# Editing a nanobody against a RelE/StbE toxin

The target is a bacterial type II toxin-antitoxin system mRNA interferase toxin of the RelE/StbE family.

Target sequence: MREVIITSSFKKDYKRLKRSARYNMDELQKVVEQLSISILPLAQKYRDHSLTGNLNYCRECHIRPDWLFIYRLDENDLVLVRTGSHSDLSNLQNG

Starting nanobody, numbered sequentially along its chain: EVQLVESGGGVVQPGGSLRLSCVASRILSPFSPMAWYRQTPGNQRDWLATITYLGLTAYADSVKGRFTVSRDNAKNTVYLQMNSLRPEDTALYYCRDTLYDYWGQGTLVTVSS

Co-folded model of the target and the binder:
Amino acid sequence: MREVIITSSFKKDYKRLKRSARYNMDELQKVVEQLSISILPLAQKYRDHSLTGNLNYCRECHIRPDWLFIYRLDENDLVLVRTGSHSDLSNLQNG
Amino acid sequence: EVQLVESGGGVVQPGGSLRLSCVASRILSPFSPMAWYRQTPGNQRDWLATITYLGLTAYADSVKGRFTVSRDNAKNTVYLQMNSLRPEDTALYYCRDTLYDYWGQGTLVTVSS
């Protein structure tokens, strides 16, 4: 089981999405738990893939078509980096 | 800060059962798996079981099939059901919030005839 590390940016993202009430946060939690106990690969619907550039060593998956989750995964750790819509995270994807 | 309080320990005969509880003083983070450990004189804490917020579990080989971890998120409580207890299960049992590395004080389980 991997250690979960939560970034300050992810905490802010999480709180913002939870307050909006438009997001079922259990859907994100399900993916986080699968990654923490090494249930891989993620289902195809999540369109999980590697990122490049400023987000080298990160992966991105789609909780929903317009709900992204950015994380870093290694042998011992799962780092929760960012989550939100494409609009919320647009600068990260262009960087 | 979260405070964790274990209870349910006691003295039981070999083959017996006990159910341990771990109550948290505040709502636990959904990102923090909760775990059970035990410690004997000799100072190593041995991992036993882990449970995630949504109920996924993992067990050490030494207790698999005999111990069951569960949780009640509404009560901020994690449980360890221990069946078919053996003398080597005698230990101080701890629960742990693995994200923030909080530990309880422990509850003593003694298995003897």

Every structure and binding outcome here is a computed prediction, and none has been measured.

## 1. F31D+G55P

Consider F31D+G55P, in the binder's CDR1 and CDR2 loops. Does it raise, lower, or preserve predicted binding?

Result: Lowers it. An aromatic ring becomes an acid, and flexible glycine becomes rigid proline. Neither design has a reliable placement on the target, so contacts cannot explain the loss. The starting nanobody remains the current lead.

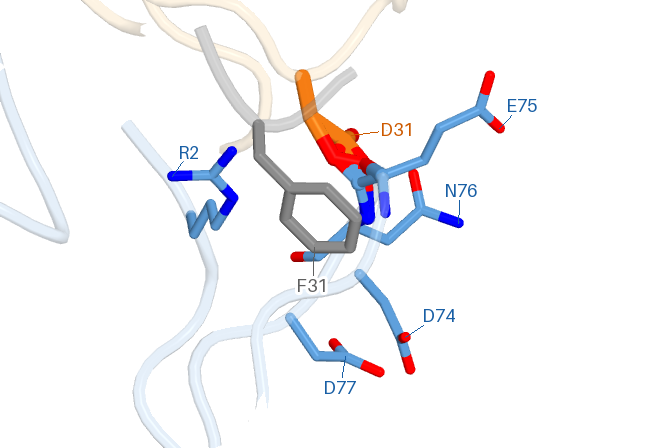
F31D with the old binder laid onto the new pose, showing the old side chain in gray, the new in orange, and target Arg2 and Asp74 through Asp77 in blue. The close-ups each come from a single predicted structure, whose polar contacts are dashed; the description keeps to bonds found in a majority of the models.

## 2. Y53H

What is your best estimate: does Y53H, in CDR2, strengthen, weaken or preserve binding?

Result: Weakens, by this prediction. Histidine offers a smaller, more polar ring, but without a trustworthy pose the cause stays open.

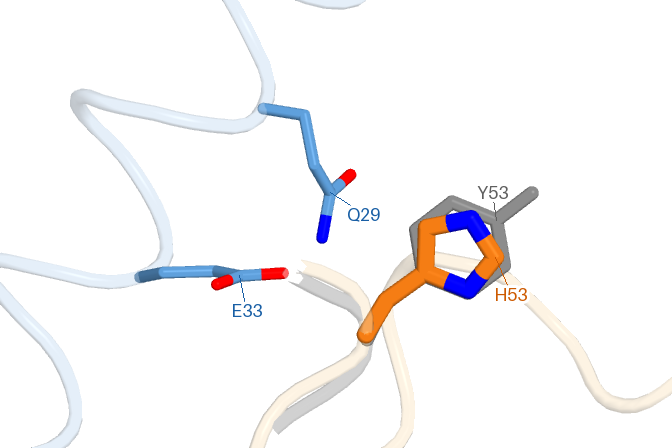
Y53H with target Gln29 and Glu33.

## 3. Y53R

True or false: Y53R strengthens predicted binding.

Result: False; predicted binding gets weaker. A flexible, positive side chain replaces the same ring, and the binder's placement stays uncertain.

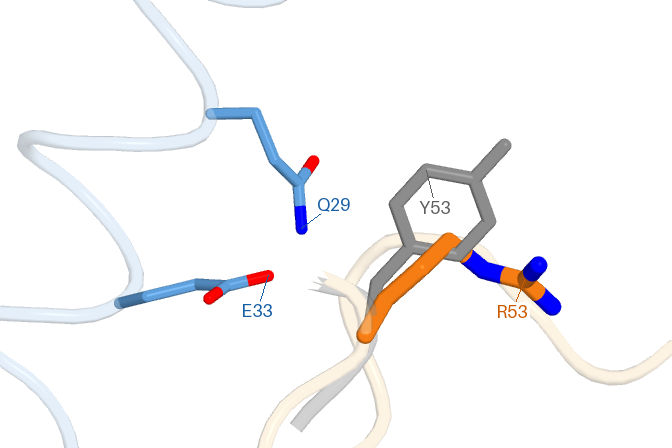
Y53R with target Gln29 and Glu33.

## 4. L99Y

In which direction does L99Y, in CDR3, push predicted binding?

Result: Downward. Tyrosine adds bulk and a hydroxyl, though there are no dependable contacts to show whether either matters.

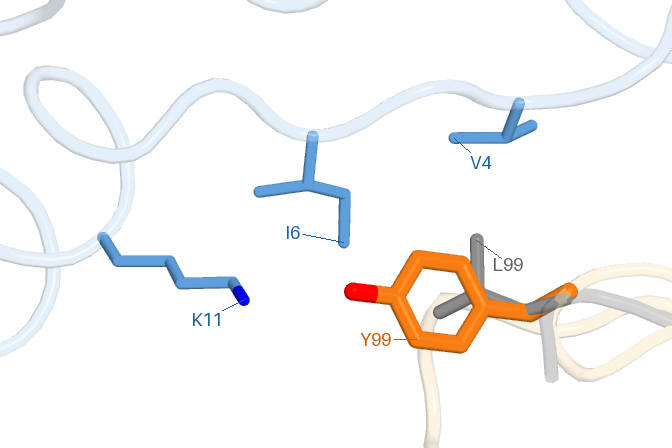
L99Y with target Val4, Ile6 and Lys11.

## 5. F31Y

Consider F31Y, in CDR1. Does it raise, lower, or preserve modelled binding?

Result: Lowers it. The only addition is a hydroxyl, and the pose is too uncertain to say what it meets.

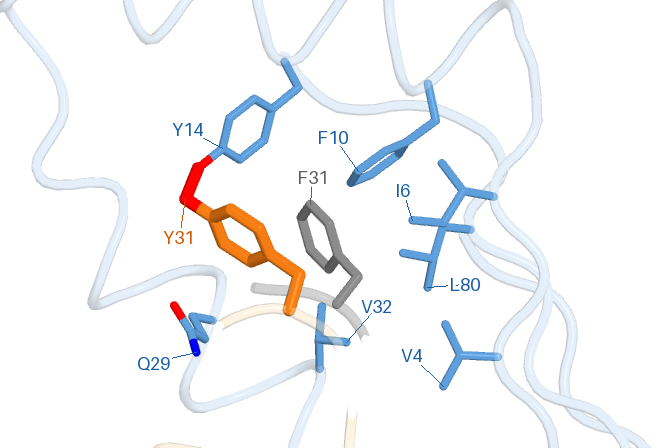
F31Y with target Ile6, Phe10, Tyr14, Val32 and Leu80.

## 6. F31Y+P33I

Could you estimate whether F31Y+P33I strengthens, weakens or preserves binding?

Result: Weakens, by this estimate. Exchanging a CDR1 proline for isoleucine does not rescue F31Y or settle the pose. The effect of P33I alone is unknown.

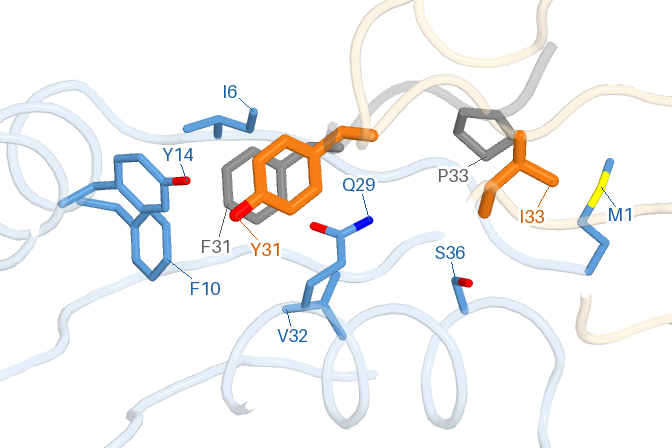
F31Y+P33I with target Met1, Phe10, Tyr14, Val32 and Ser36.

## 7. F31I

True or false: F31I strengthens modelled binding.

Result: False; modelled binding weakens. The side chain stays hydrophobic but loses its ring. Again, no credible pose offers an explanation.

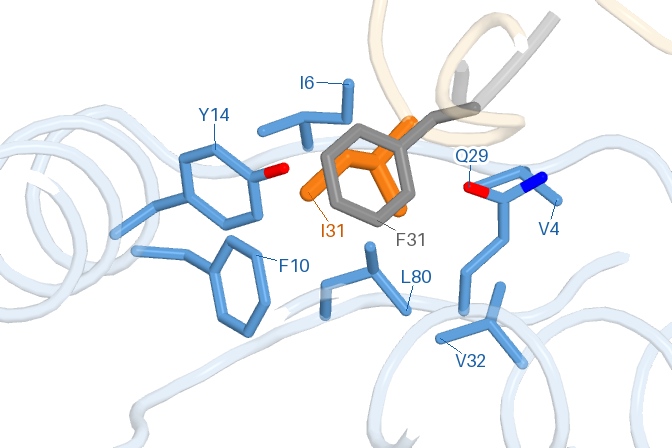
F31I with target Ile6, Phe10, Tyr14, Val32 and Leu80.

## 8. P30L

In which direction does P30L, in CDR1, push computed binding?

Result: Downward. Removing proline may loosen the loop, but with the interface unresolved that is only a guess.

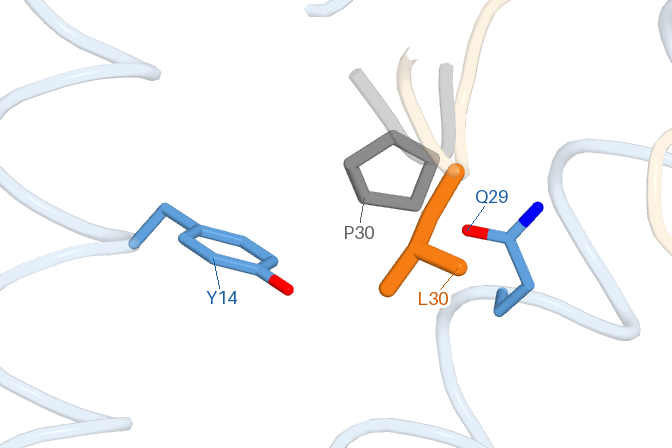
P30L with target Tyr14 and Gln29.

## 9. L99F

Consider L99F, in CDR3. Does it raise, lower, or preserve predicted binding?

Result: Lowers it. Phenylalanine and tyrosine both lose to leucine, suggesting that aromatic bulk suits this position poorly, although no reliable contacts confirm it.

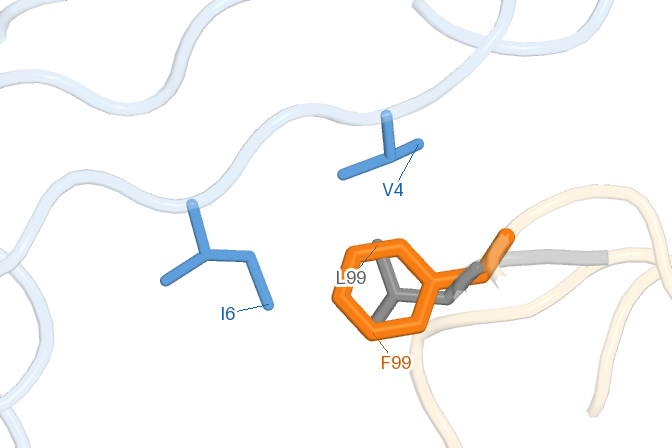
L99F with target Val4 and Ile6.

## 10. D101R

What is your best estimate: does D101R, in CDR3, strengthen, weaken or preserve binding?

Result: Strengthens, by this prediction, and the mutant becomes the current lead. A well-defined pose emerges, in which binder Arg101 lies against target Glu3 and forms a salt bridge with it. The old aspartate shares that glutamate's negative charge, so the edit plausibly turns repulsion into attraction.

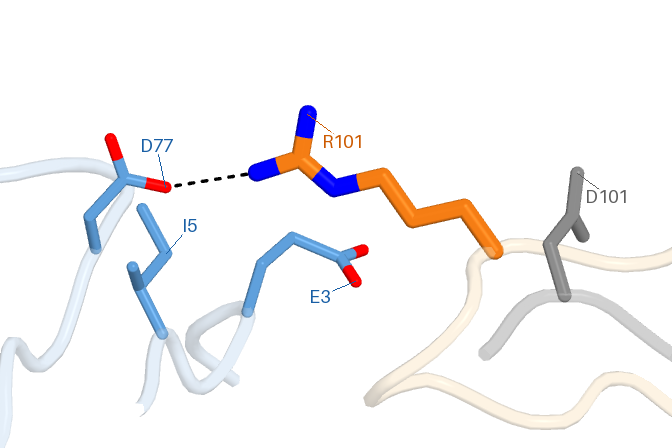
D101R with target Glu3, Ile5 and Asp77.

## 11. T98S+L99I

True or false: T98S+L99I, in CDR3, strengthens predicted binding.

Result: True, predicted binding improves greatly, and both edits join D101R in the current lead. Where binder Thr98 touches target Met1, the new Ser98 rests against target Val4 and makes a backbone-to-backbone hydrogen bond with it. Binder Ile99 keeps leucine's contacts with target Val4 and Ile6, and binder Pro33 now reaches target Ser36.

A smaller serine beside a strand-favoring isoleucine may help CDR3 line up along the target's strand. The edits arrive together, so neither earns the credit alone.

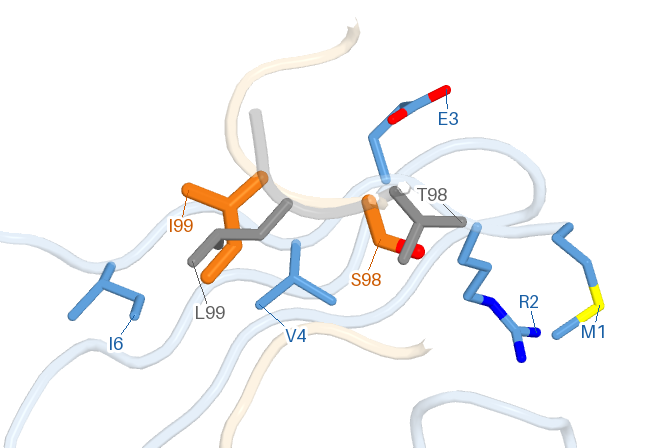
T98S+L99I with target Met1, Glu3, Val4 and Ile6.

## 12. P33L

In which direction does P33L, in CDR1, push predicted binding?

Result: Upward, and P33L is carried into the current lead. Proline touches only target Ser36, whereas leucine also reaches target Met1 and Ile37. Binder Tyr37 gains a hydrogen bond to the backbone of target Met1, and binder Ser98 now touches that methionine too.

Leucine seems to fill a hydrophobic space between the target's N-terminus and helix. The earlier isoleucine here is no fair comparison, since it comes with F31Y and without the CDR3 edits.

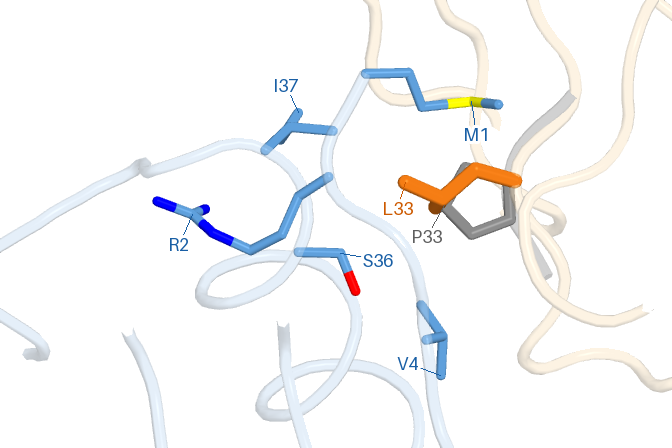
P33L with target Met1, Ser36 and Ile37.

## 13. F31Q

Consider F31Q, in CDR1. Does it raise, lower, or preserve modelled binding?

Result: Lowers it sharply. Binder Phe31 nestles among target Ile6, Phe10, Tyr14, Gln29, Val32 and Leu80. Glutamine still touches Ile6 and Leu80 and hydrogen-bonds to Gln29, but gives up the rest. Binder Leu33 also loses target Ile37.

A polar bond apparently cannot replace a ring in this largely hydrophobic pocket. The earlier losses with tyrosine and isoleucine, despite their uncertain poses, suggest that exact shape matters too.

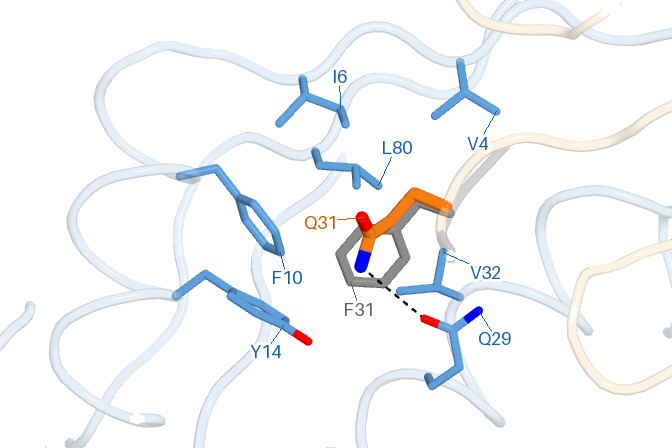
F31Q with target Ile6, Phe10, Tyr14, Gln29, Val32 and Leu80.

## 14. L33Y+L54R

Could you estimate whether L33Y+L54R, in CDR1 and CDR2, strengthens, weakens or preserves binding?

Result: Weakens greatly, by this prediction. Both new side chains keep their old neighbors. Binder Tyr33 adds contact with target Arg2, including a hydrogen bond to its backbone. Binder Arg54 adds a salt bridge to target Asp26, but sits near the positive target Lys30. Elsewhere, binder Phe31 reaches target Leu28, and binder Arg101 pairs with target Asp77.

However, hydrogen bonds vanish between binder Pro30 and target Gln29 and between binder Tyr37 and target Met1, which also loses binder Ala35. Charge repulsion and a disturbed fit may outweigh the gains, though the blame cannot be divided between the edits.

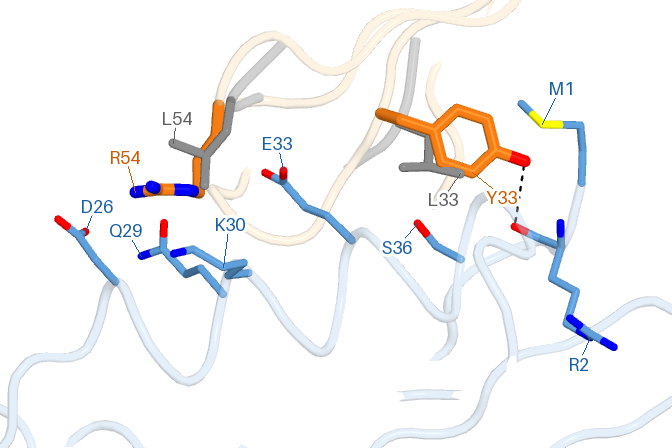
L33Y+L54R with target Met1, Arg2, Asp26, Lys30 and Glu33.

## 15. T52I+Y53W

True or false: T52I+Y53W, in CDR2, strengthens predicted binding.

Result: False; predicted binding gets much weaker, and the binder can no longer be placed reliably. In the current lead, binder Thr52 sits against target Glu33 and Ile37 and hydrogen-bonds to that glutamate, as does the backbone of binder Tyr53. Losing threonine's hydroxyl may break this anchor, but tryptophan's bulk could also be responsible.

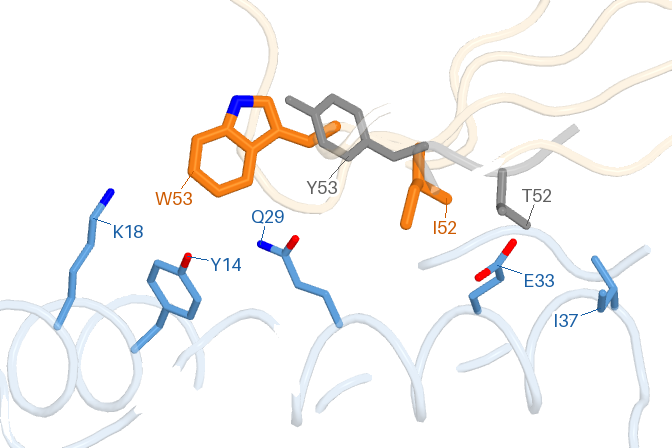
T52I+Y53W with target Tyr14, Lys18, Gln29, Glu33 and Ile37.

## 16. L33Y+Y53I

In which direction does L33Y+Y53I push computed binding?

Result: Downward. Binder Ile53 retains the backbone hydrogen bond to target Glu33. Binder Tyr33 keeps leucine's neighbors, adds target Val4 and bonds to the backbone of target Arg2. Yet target Met1 loses its hydrogen bond from binder Tyr37 and its contacts with binder Arg96 and Ser98.

Both mutants carrying L33Y lose that hydrogen bond, hinting that the ring crowds the target's N-terminus, although neither isolates the edit.

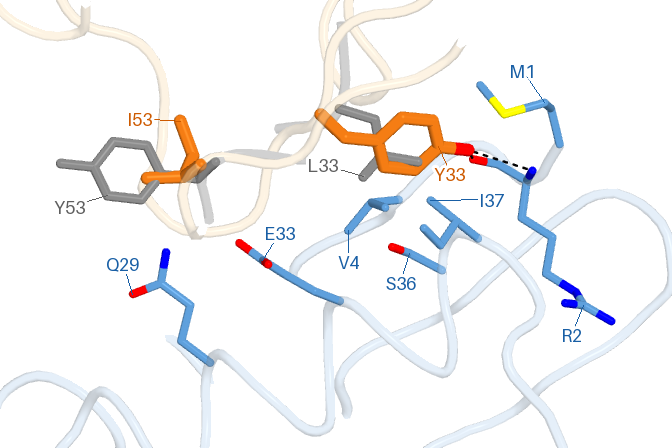
L33Y+Y53I with target Met1, Arg2, Val4, Glu33 and Ile37.

## 17. L54K+S98R

Consider L54K+S98R, in CDR2 and CDR3. Does it raise, lower, or preserve predicted binding?

Result: Lowers it sharply. Binder Lys54 gains a salt bridge to target Asp26 but drops leucine's contact with target Lys30. Binder Arg98 forms a salt bridge with target Glu3 and bonds to the backbones of target Met1 and Arg2, while serine's backbone bond to target Val4 disappears. Binder Leu33 loses target Met1 and Ile37, and binder Ala35 also loses that methionine.

The new charge pairs seem a poor trade for backbone pairing and hydrophobic fit, and either edit could be at fault.

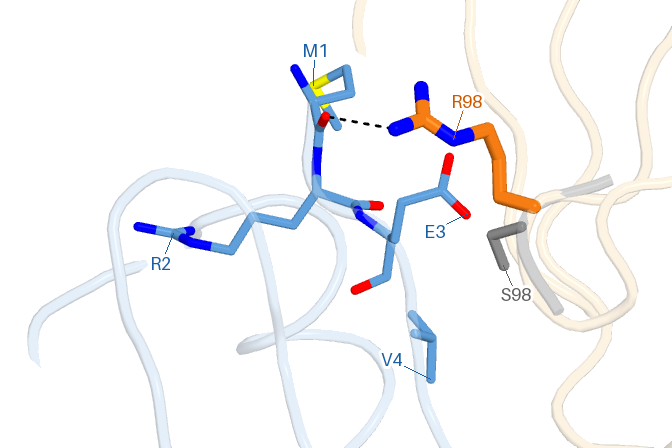
S98R with target Met1, Arg2, Glu3 and Val4.

## What the predictions favor

The best design carries P33L+T98S+L99I+D101R and is predicted to bind far better than the starting nanobody.

Final sequence: EVQLVESGGGVVQPGGSLRLSCVASRILSPFSLMAWYRQTPGNQRDWLATITYLGLTAYADSVKGRFTVSRDNAKNTVYLQMNSLRPEDTALYYCRDSIYRYWGQGTLVTVSS

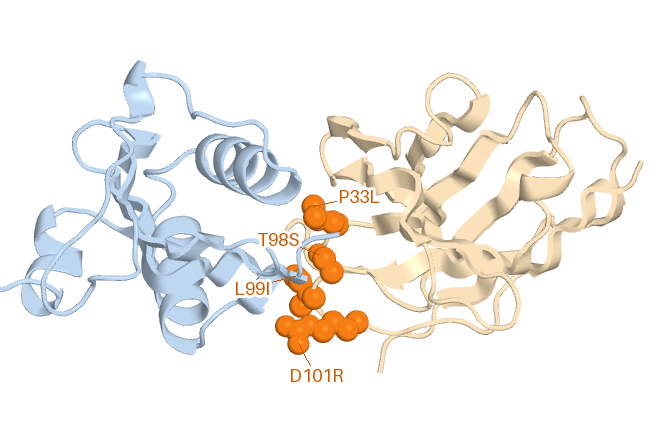
The final complex, with the target pale blue, the binder pale orange, and the side chains changed by P33L+T98S+L99I+D101R as orange spheres.

In CDR1, the predictions favor Phe31 for the target's hydrophobic pocket and a medium-sized aliphatic side chain, Leu33, between target Met1 and Ile37. Binder Ala35, Tyr37, Trp47, Thr50 and Arg96 help enclose that methionine.

In CDR2, they favor keeping the hydroxyl of Thr52 and the backbones of Tyr53 and Leu54 bonded to target Glu33, with binder Leu54 and Leu56 against the helix. In CDR3, they favor small Ser98 and aliphatic Ile99 together along target Val4 and Ile6, and positive Arg101 opposite target Glu3.

They disfavor the tested replacements of binder Pro30, Phe31 and Tyr53, and aromatic rings at binder position 99. Less certainly, since those edits come in pairs, they disfavor tyrosine at 33, isoleucine at 52 and long positive side chains at 54 or 98. Above all, they favor preserving the pocket fit, the backbone pairing and the enclosure of target Met1 over adding polar contacts at their expense.